# Nanobody edits against a DUF3343 domain-containing protein

Target, a DUF3343 domain-containing protein from the TACK group: MERQQAVSVVKEIFECCRFIEGKNIKLMPPNADDVLSKGCQIHIDAKDDDILMDCLEKVAIGNELAMVKEGQLVILYKPLVKLG

Starting nanobody, numbered sequentially along the chain: EVQLVESGGGLVEAGGSLRLSCVASGLTVKYYLMAWFRQVPGQEREFVSHILGLSGYTYYADSVKGRFTISRDNAKNAMYLQMNELKPDDTAVYYCAASRHTFPAGDVEGYIDFWGQGTQVTVSS

This is the structural model for those sequences.
Amino acid sequence: MERQQAVSVVKEIFECCRFIEGKNIKLMPPNADDVLSKGCQIHIDAKDDDILMDCLEKVAIGNELAMVKEGQLVILYKPLVKLG
Amino acid sequence: EVQLVESGGGLVEAGGSLRLSCVASGLTVKYYLMAWFRQVPGQEREFVSHILGLSGYTYYADSVKGRFTISRDNAKNAMYLQMNELKPDDTAVYYCAASRHTFPAGDVEGYIDFWGQGTQVTVSS
């Protein structure tokens, strides 16, 4: 995703997902070698907190982003396919 | 090893109902996008419905909206498709599908990681 959108989404997570407190969140810069997305990504160490992950999924839907879980890490990214 | 096993297909008269089941092993359905697709031999596979992981948000193809209801039971690690008001055009092999990636509504087929083997639904006039 574009950096402006990534910053806005991080702000939304902190405002809307109260269980984010005590979790690590990182805005990842563009990476041309990344297999998920070349643009910015948001990485959240959600630590299997289902309430937080539910909130992150809703934030992703509202911003036309995809979500994937890799171990305890949740990644929000702009998919290459068109979303409806 | 991930397996998705569909059941509940069969022959039904137009206007009738069927309930499809998909039981998963090797994955936990609440963390996955779970979907139904269908295919008529010689045609491209068609999206039917999906349900998102933890939020439970649902999406339906226009052709089935209002007639089909997707649901899941996380305790049984299962997904269901309730099919009401069946039409001959609903005749197809129905596939359970799963993705590690959760999306809003859209073209999710390219992100499907696992497919079931399918169950035949036949709707007679």

All structures and binding outcomes here were predicted by a model, and none was measured in an assay.

## CDR1 and the CDR3 tip

Following Lys30Ile and Phe103Ile, the nanobody was predicted to bind more tightly than the starting sequence. Ile30 gave up a salt bridge to target Asp50, and Ile103 kept target Ala66 but lost Pro79 and Leu83. Binder Pro104 exchanged target Leu83 for Leu65, and binder Tyr111 reached Pro79. CDR3 may have settled differently, but the contacts did not clearly explain the gain. This mutant became the working design.

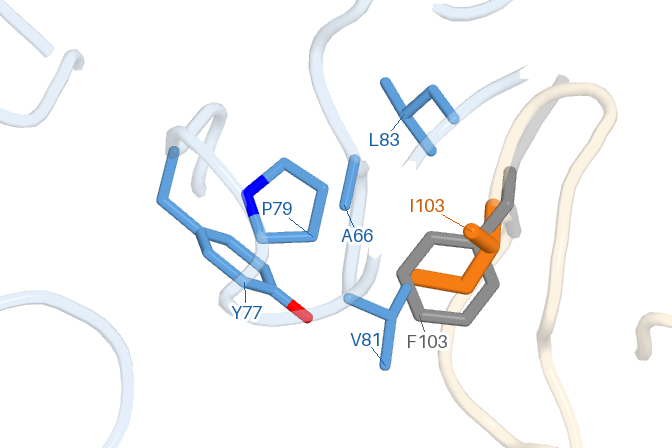
Phe103Ile near target Ala66, Pro79 and Leu83, with the old side chain gray, the new one orange and target residues blue. Each close-up shows one of several predicted models, with close polar atoms joined by dashes; a bond that most other predictions lack is treated as absent in the text.

The mutant carrying Tyr31Phe, Leu54Gln and Tyr57Arg was predicted to underperform the working design by a wide margin. Without its hydroxyl, Phe31 lost target Asp50. Gln54 kept target Met53 but not Asp54, and Arg57 only grazed Ile61, against which the tyrosine had rested. Thinner coverage of the target helix was a plausible cause.

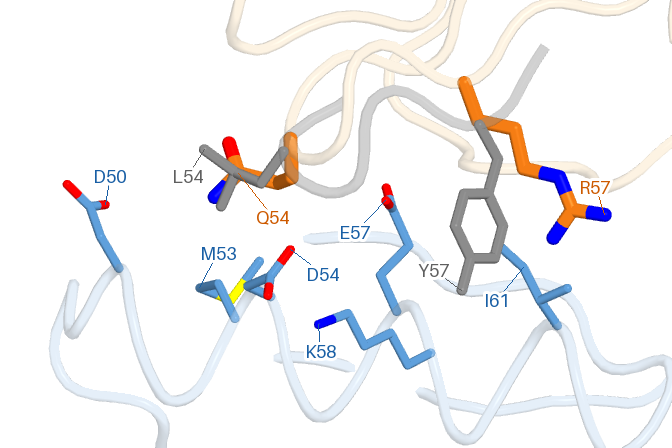
Leu54Gln and Tyr57Arg beside target Met53, Asp54 and Ile61.

With His101Lys, Ile103Trp and Pro104Ile, the nanobody looked like a far worse binder in the model. No reliable pose emerged. His101 had contacted target Val68 and hydrogen-bonded to Tyr77, while Ile103 and Pro104 had covered Ala66, Ile61, Glu64 and Leu65. Added charge, added bulk or loss of the proline's rigidity could each have disturbed this fit.

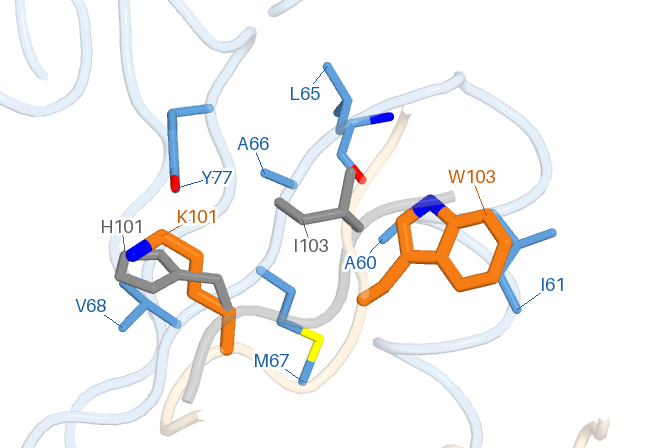
Ile103Trp and His101Lys near target Ala66, Val68 and Tyr77.

## CDR2 and the target helix

For Leu52Ala, Leu54Met and Thr102Gly together, computed binding was much weaker than that of the working design. The model could not place the mutant with confidence. The leucines had lain against target Ile61, Met53 and Asp54, and Thr102 had touched Glu57 while pairing its backbone with that of Met67. Alanine offered less nonpolar surface, and glycine may have loosened the paired backbone.

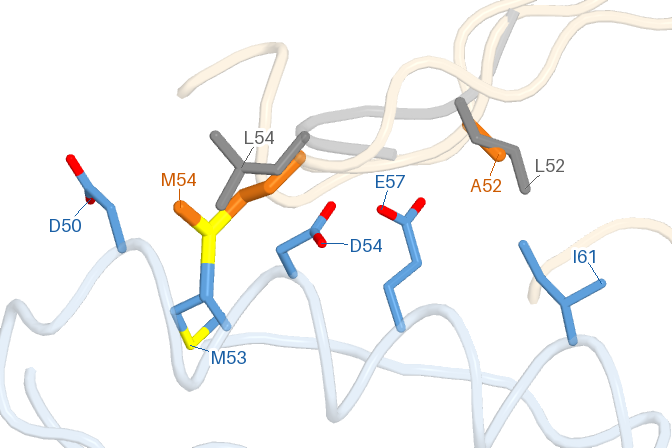
Leu54Met and Leu52Ala near target Met53, Asp54 and Ile61.

The predicted verdict on Leu52Ile, Tyr57Pro, Ala105Tyr and Tyr111Arg was strongly detrimental. The pose became uncertain. Binder Leu52 and Tyr57 had both met target Ile61, whereas Ala105 had no lasting contact. Tyr111 had packed against target Tyr77 and Pro79 and hydrogen-bonded to the Leu80 backbone, a largely nonpolar setting that arginine might suit poorly.

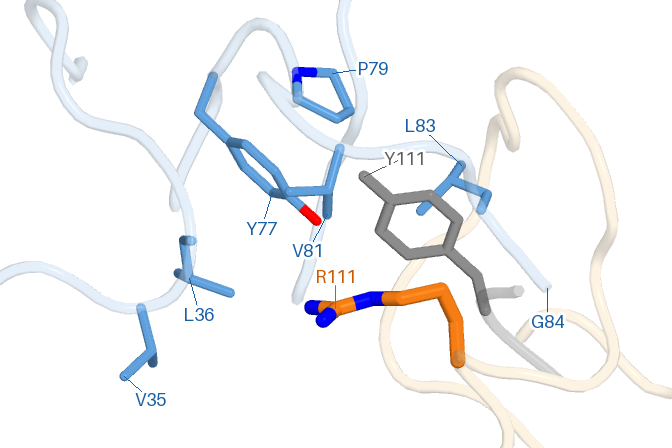
Tyr111Arg near target Tyr77, Pro79 and Val81.

After Tyr31Arg and Pro104Val, the nanobody was expected to bind far less tightly. Arg31 replaced a hydrogen bond to target Asp50 with a salt bridge, but also approached the like charge of target Lys69. Val104 retained Ile61 while losing Glu64 and Leu65, and binder Ile103 left Ala66. Repulsion and poorer CDR3 packing may have outweighed the new ion pair.

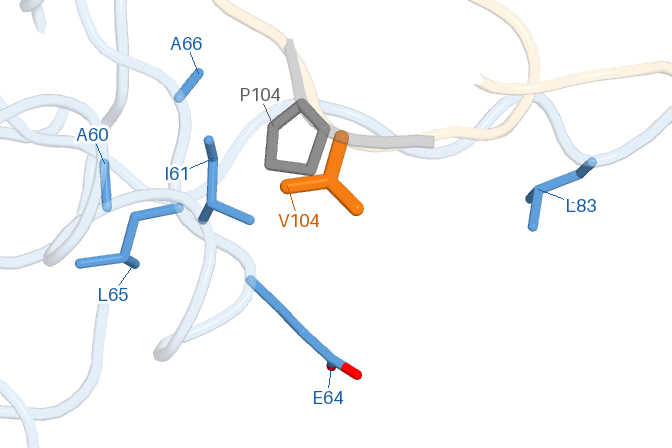
Pro104Val near target Ile61, Glu64 and Leu65.

The mutant bearing Leu54Phe and Arg100Thr fell short of the working design in predicted binding. Phe54 extended the leucine's contacts to target Asp50 and Glu57. The short Thr100, however, lost arginine's packing against target Val68 and its salt bridge to Glu70, which seemed the likelier source of the decline.

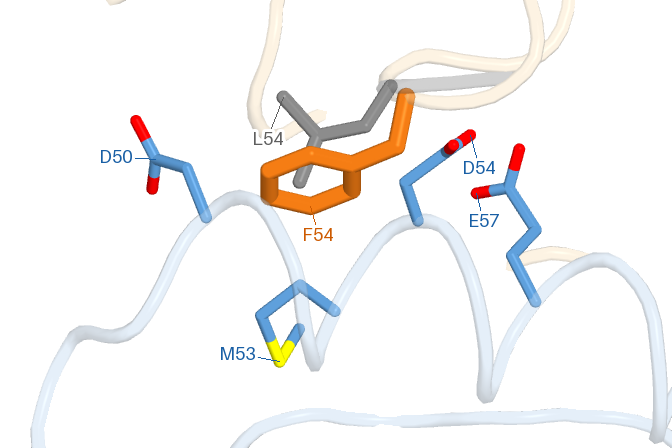
Leu54Phe beside target Asp50, Met53, Asp54 and Glu57.

The Ser55Gly and Pro104Gln mutant appeared, by prediction, to be a much poorer binder. It had no dependable pose. Glycine removed the hydroxyl of Ser55, which had hydrogen-bonded to target Glu57 and lain against Lys58. Glutamine put a flexible polar chain where proline had fitted against target Ile61, Glu64 and Leu65.

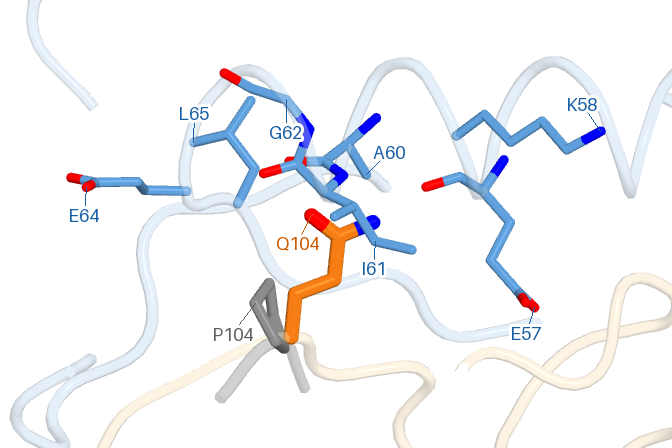
Pro104Gln, overlaid on the earlier design's pose, near target Ile61, Glu64 and Leu65.

## CDR3 along the target strands and adjoining loop

When Arg100Pro, Ile103Asp and Ala105Val were assessed together, modelled binding was far weaker. No convincing complex formed. Proline could not reproduce the reach of Arg100 to target Val68 and Glu70, and aspartate put a charge where Ile103 had met the nonpolar Ala66. Ala105 had no steady contact to lose.

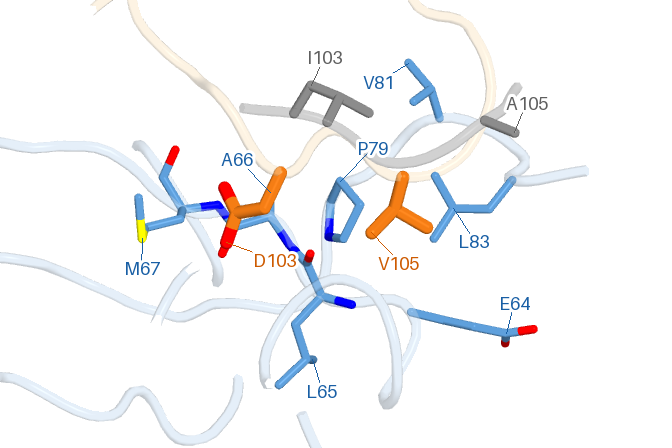
Ile103Asp and Ala105Val, overlaid on the earlier design's pose, near target Leu65, Ala66 and Pro79.

The combination of Leu52Ile, Tyr57Asp, Gly106Ala and Tyr111Phe was computed to be highly detrimental. Its placement was unresolved. The first two edits altered the residues covering target Ile61, and Phe111 lacked the hydroxyl needed to bond to the target Leu80 backbone. Gly106 had made no stable contact, although alanine might have restricted the loop.

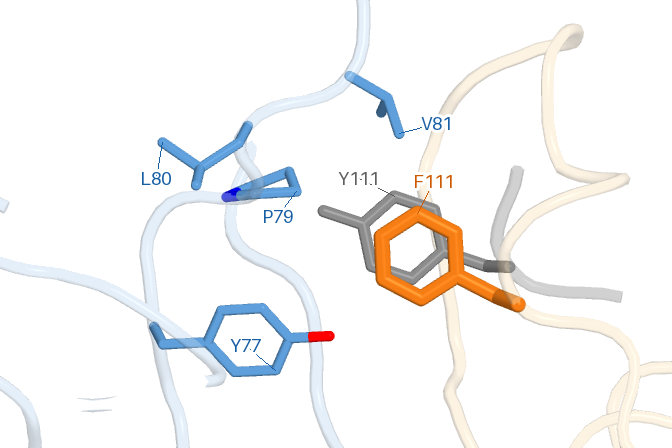
Tyr111Phe near target Tyr77, Pro79 and Leu80.

Following Tyr31Phe, Leu54Phe, Pro104Leu and Tyr111Leu, predicted binding fell steeply below that of the working design. The model found no trustworthy arrangement. The edits removed the tyrosine hydroxyls directed at target Asp50 and Leu80, enlarged the side chain beside Met53, and replaced the proline beside Ile61. Their effects could not be separated.

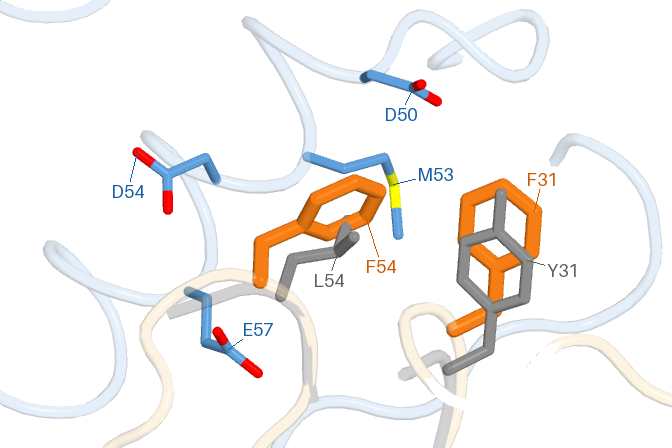
Leu54Phe and Tyr31Phe near target Asp50, Met53 and Asp54.

The mutant with Leu54Phe and Ile103Pro greatly underperformed the working design in the prediction. Its pose was unreliable. Leu54 had touched target Met53 and Asp54, and Ile103 had touched Ala66. Because Phe54 had fitted the helix in an earlier mutant, suspicion fell on Pro103, which may have distorted the backbone next to binder Thr102 and its pairing with target Met67.

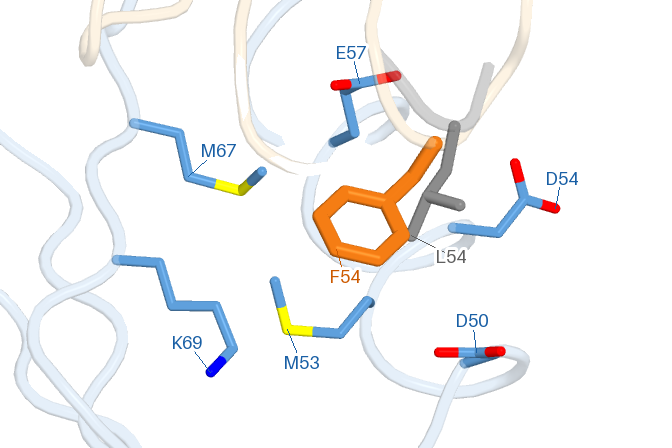
Leu54Phe near target Met53, Asp54 and Met67.

With Tyr57Thr, His101Glu and Tyr111Phe, the modelled nanobody looked like a far weaker binder. It could not be confidently positioned. Threonine shortened the side chain facing target Ile61, glutamate replaced the histidine ring at Val68 and Tyr77, and phenylalanine could not hydrogen-bond to Leu80. Changing both residues that met target Tyr77 may have been costly.

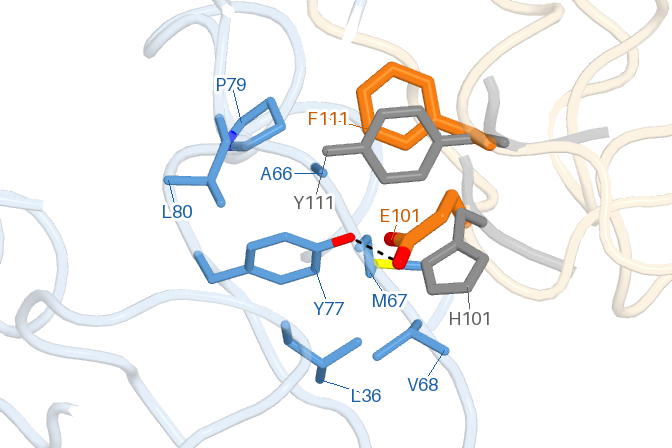
His101Glu and Tyr111Phe near target Val68, Tyr77 and Leu80.

## Around target Asp50 and Glu57

For Leu54Phe, Tyr57Ile, Thr102Ser and Gly110Pro, predicted binding was stronger than that of the working design. Phe54 kept target Met53 and exchanged Asp54 for Glu57 and Met67. Ser102 preserved the backbone pairing with Met67 and added a hydrogen bond to Glu57, which binder Leu52 now also touched. Ile57 lost target Ile61, and binder Ile103 lost Ala66. Pro110, like the glycine, made no steady contact but may have stiffened CDR3.

Closer enclosure of target Glu57 was a possible explanation, although no edit was isolated and Phe54 had also appeared in poorer mutants. All four edits were carried into the working design.

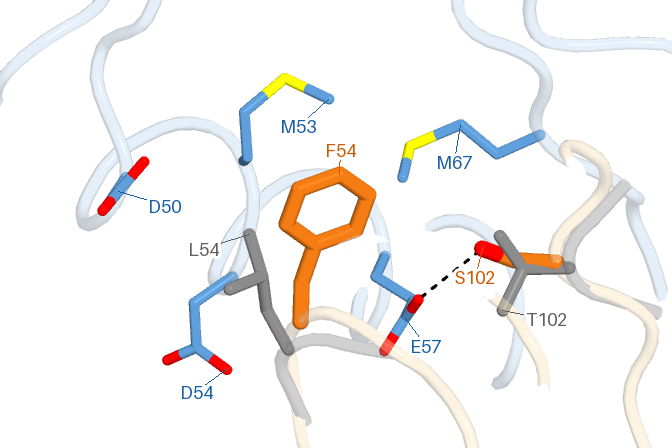
Leu54Phe and Thr102Ser around target Met53, Glu57 and Met67.

The computed verdict on Thr28Asn, Gly53Ser and Tyr111Phe was detrimental. Position 28 stayed clear of the target, and Ser53 gained a hydrogen bond to target Glu57, which glycine had only brushed. Phe111 kept Pro79 and reached Val81, but lost Tyr77 and the bond to the Leu80 backbone. This suggested that the tyrosine hydroxyl helped anchor CDR3.

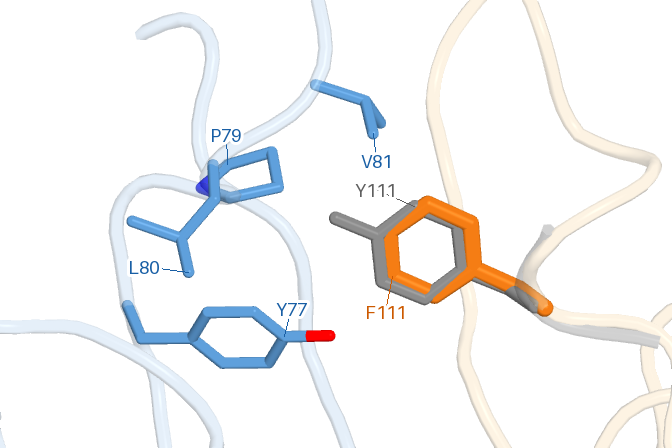
Tyr111Phe beside target Tyr77, Pro79, Leu80 and Val81.

After Ile30Lys, Leu33Ser and Ala105Ser, the nanobody was predicted to bind more tightly than the working design. Lys30 restored the original salt bridge to target Asp50, while binder Tyr31 lost its contacts there. Positions 33 and 105 had no steady target contact before or after. The ion pair was the most visible explanation, but the first mutant had improved while losing it, so the serines may have contributed indirectly. This mutant became the working design.

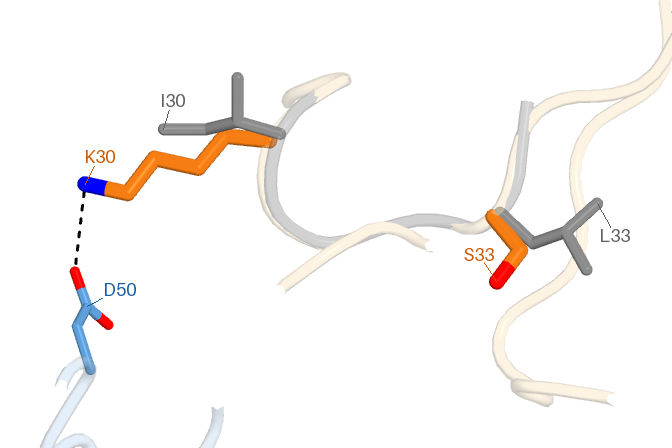
Ile30Lys and Leu33Ser with target Asp50.

The mutant carrying Gly53Ser, Phe54Met and Asp107Ser roughly matched the working design in predicted binding. Ser53 again hydrogen-bonded to target Glu57. Met54 kept Met53, Asp54 and Glu57 while trading Met67 for Asp50, and Ser107 lost the aspartate's contact with target Val81. Gains and losses may have cancelled, and the edits were not retained.

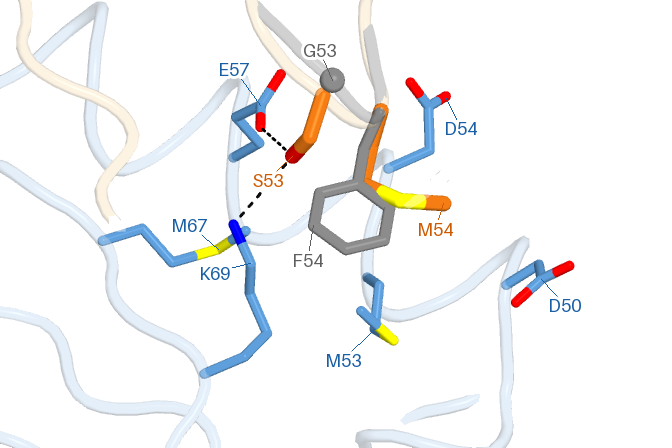
Phe54Met and Gly53Ser near target Asp50, Met53, Glu57 and Met67.

With Ser55Gly, Tyr59Trp and Ser102Gly, the nanobody looked like a much worse binder by computation. No firm pose was obtained. Tyr59 had only skimmed target Ile61, but both serines had hydrogen-bonded to target Glu57. Removing two hydroxyls from that carboxylate, while making both loops more flexible, offered a likely explanation.

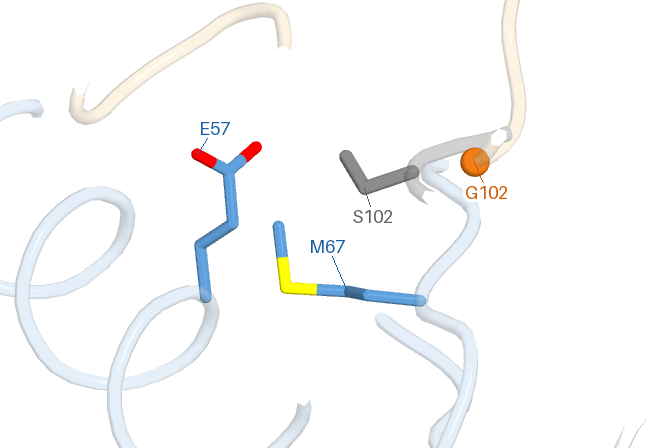
Ser102Gly, overlaid on the earlier design's pose, near target Glu57 and Met67.

For Gly53His, Ser55Tyr, Tyr59Phe and Pro104Tyr, expected binding was far weaker than that of the working design. His53 and Phe59, like the residues they replaced, made only marginal contact. Tyr55 hydrogen-bonded to target Lys58 instead of Glu57. Tyr104 met target Gly84, abandoning the proline's seat on Ile61, Glu64, Leu65, Ala66 and Pro79. The tyrosines were probably too large for these sites.

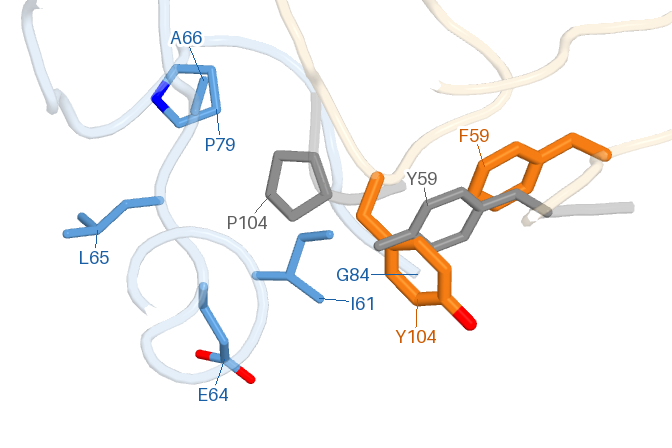
Pro104Tyr and Tyr59Phe near target Ile61, Leu65, Pro79 and Gly84.

## The assembled interface

The best design overall was the working design established by Ile30Lys, Leu33Ser and Ala105Ser. It differed from the start by Leu33Ser, Leu54Phe, Tyr57Ile, Thr102Ser, Phe103Ile, Ala105Ser and Gly110Pro, and was predicted to bind far better, with a confidently modelled interface.

Final sequence: EVQLVESGGGLVEAGGSLRLSCVASGLTVKYYSMAWFRQVPGQEREFVSHILGFSGITYYADSVKGRFTISRDNAKNAMYLQMNELKPDDTAVYYCAASRHSIPSGDVEPYIDFWGQGTQVTVSS

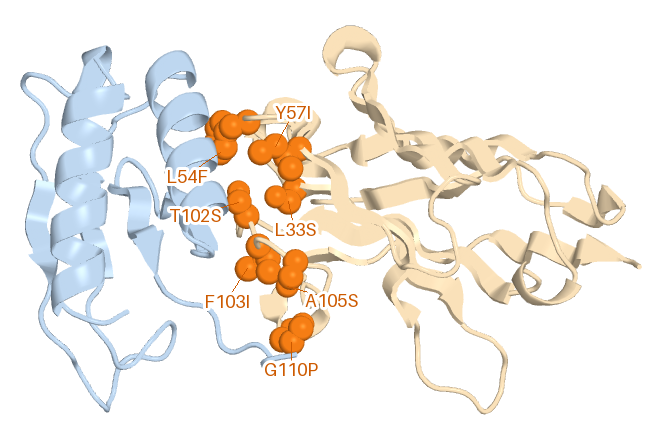
The final complex, with the target pale blue, the binder pale orange and side chains that differ from the start as orange spheres.

Along the target helix, the predictions favored small hydroxyl side chains at binder positions 55 and 102 for hydrogen bonding to target Glu57, with the backbone of 102 paired to target Met67. They also favored leucine at 52 against target Ile61, a large nonpolar residue at 54 over Met53 (phenylalanine, or possibly methionine), and lysine at 30 opposite Asp50, although that salt bridge was not essential.

Elsewhere in CDR3, they favored Arg100 against target Val68 and Glu70, His101 against Val68 and Tyr77, compact Pro104 in the patch around Ile61 and Leu65, and Tyr111 with its hydroxyl at the Leu80 backbone. Every mutant that replaced one of these four was predicted to bind worse.

Since edits always came in groups, the cautions about single positions were inferences. The predictions argued against glycine at binder positions 55 or 102, bulk at 55 or 104, charge at 57, tryptophan, aspartate or proline at 103, and arginine at 31 near target Lys69.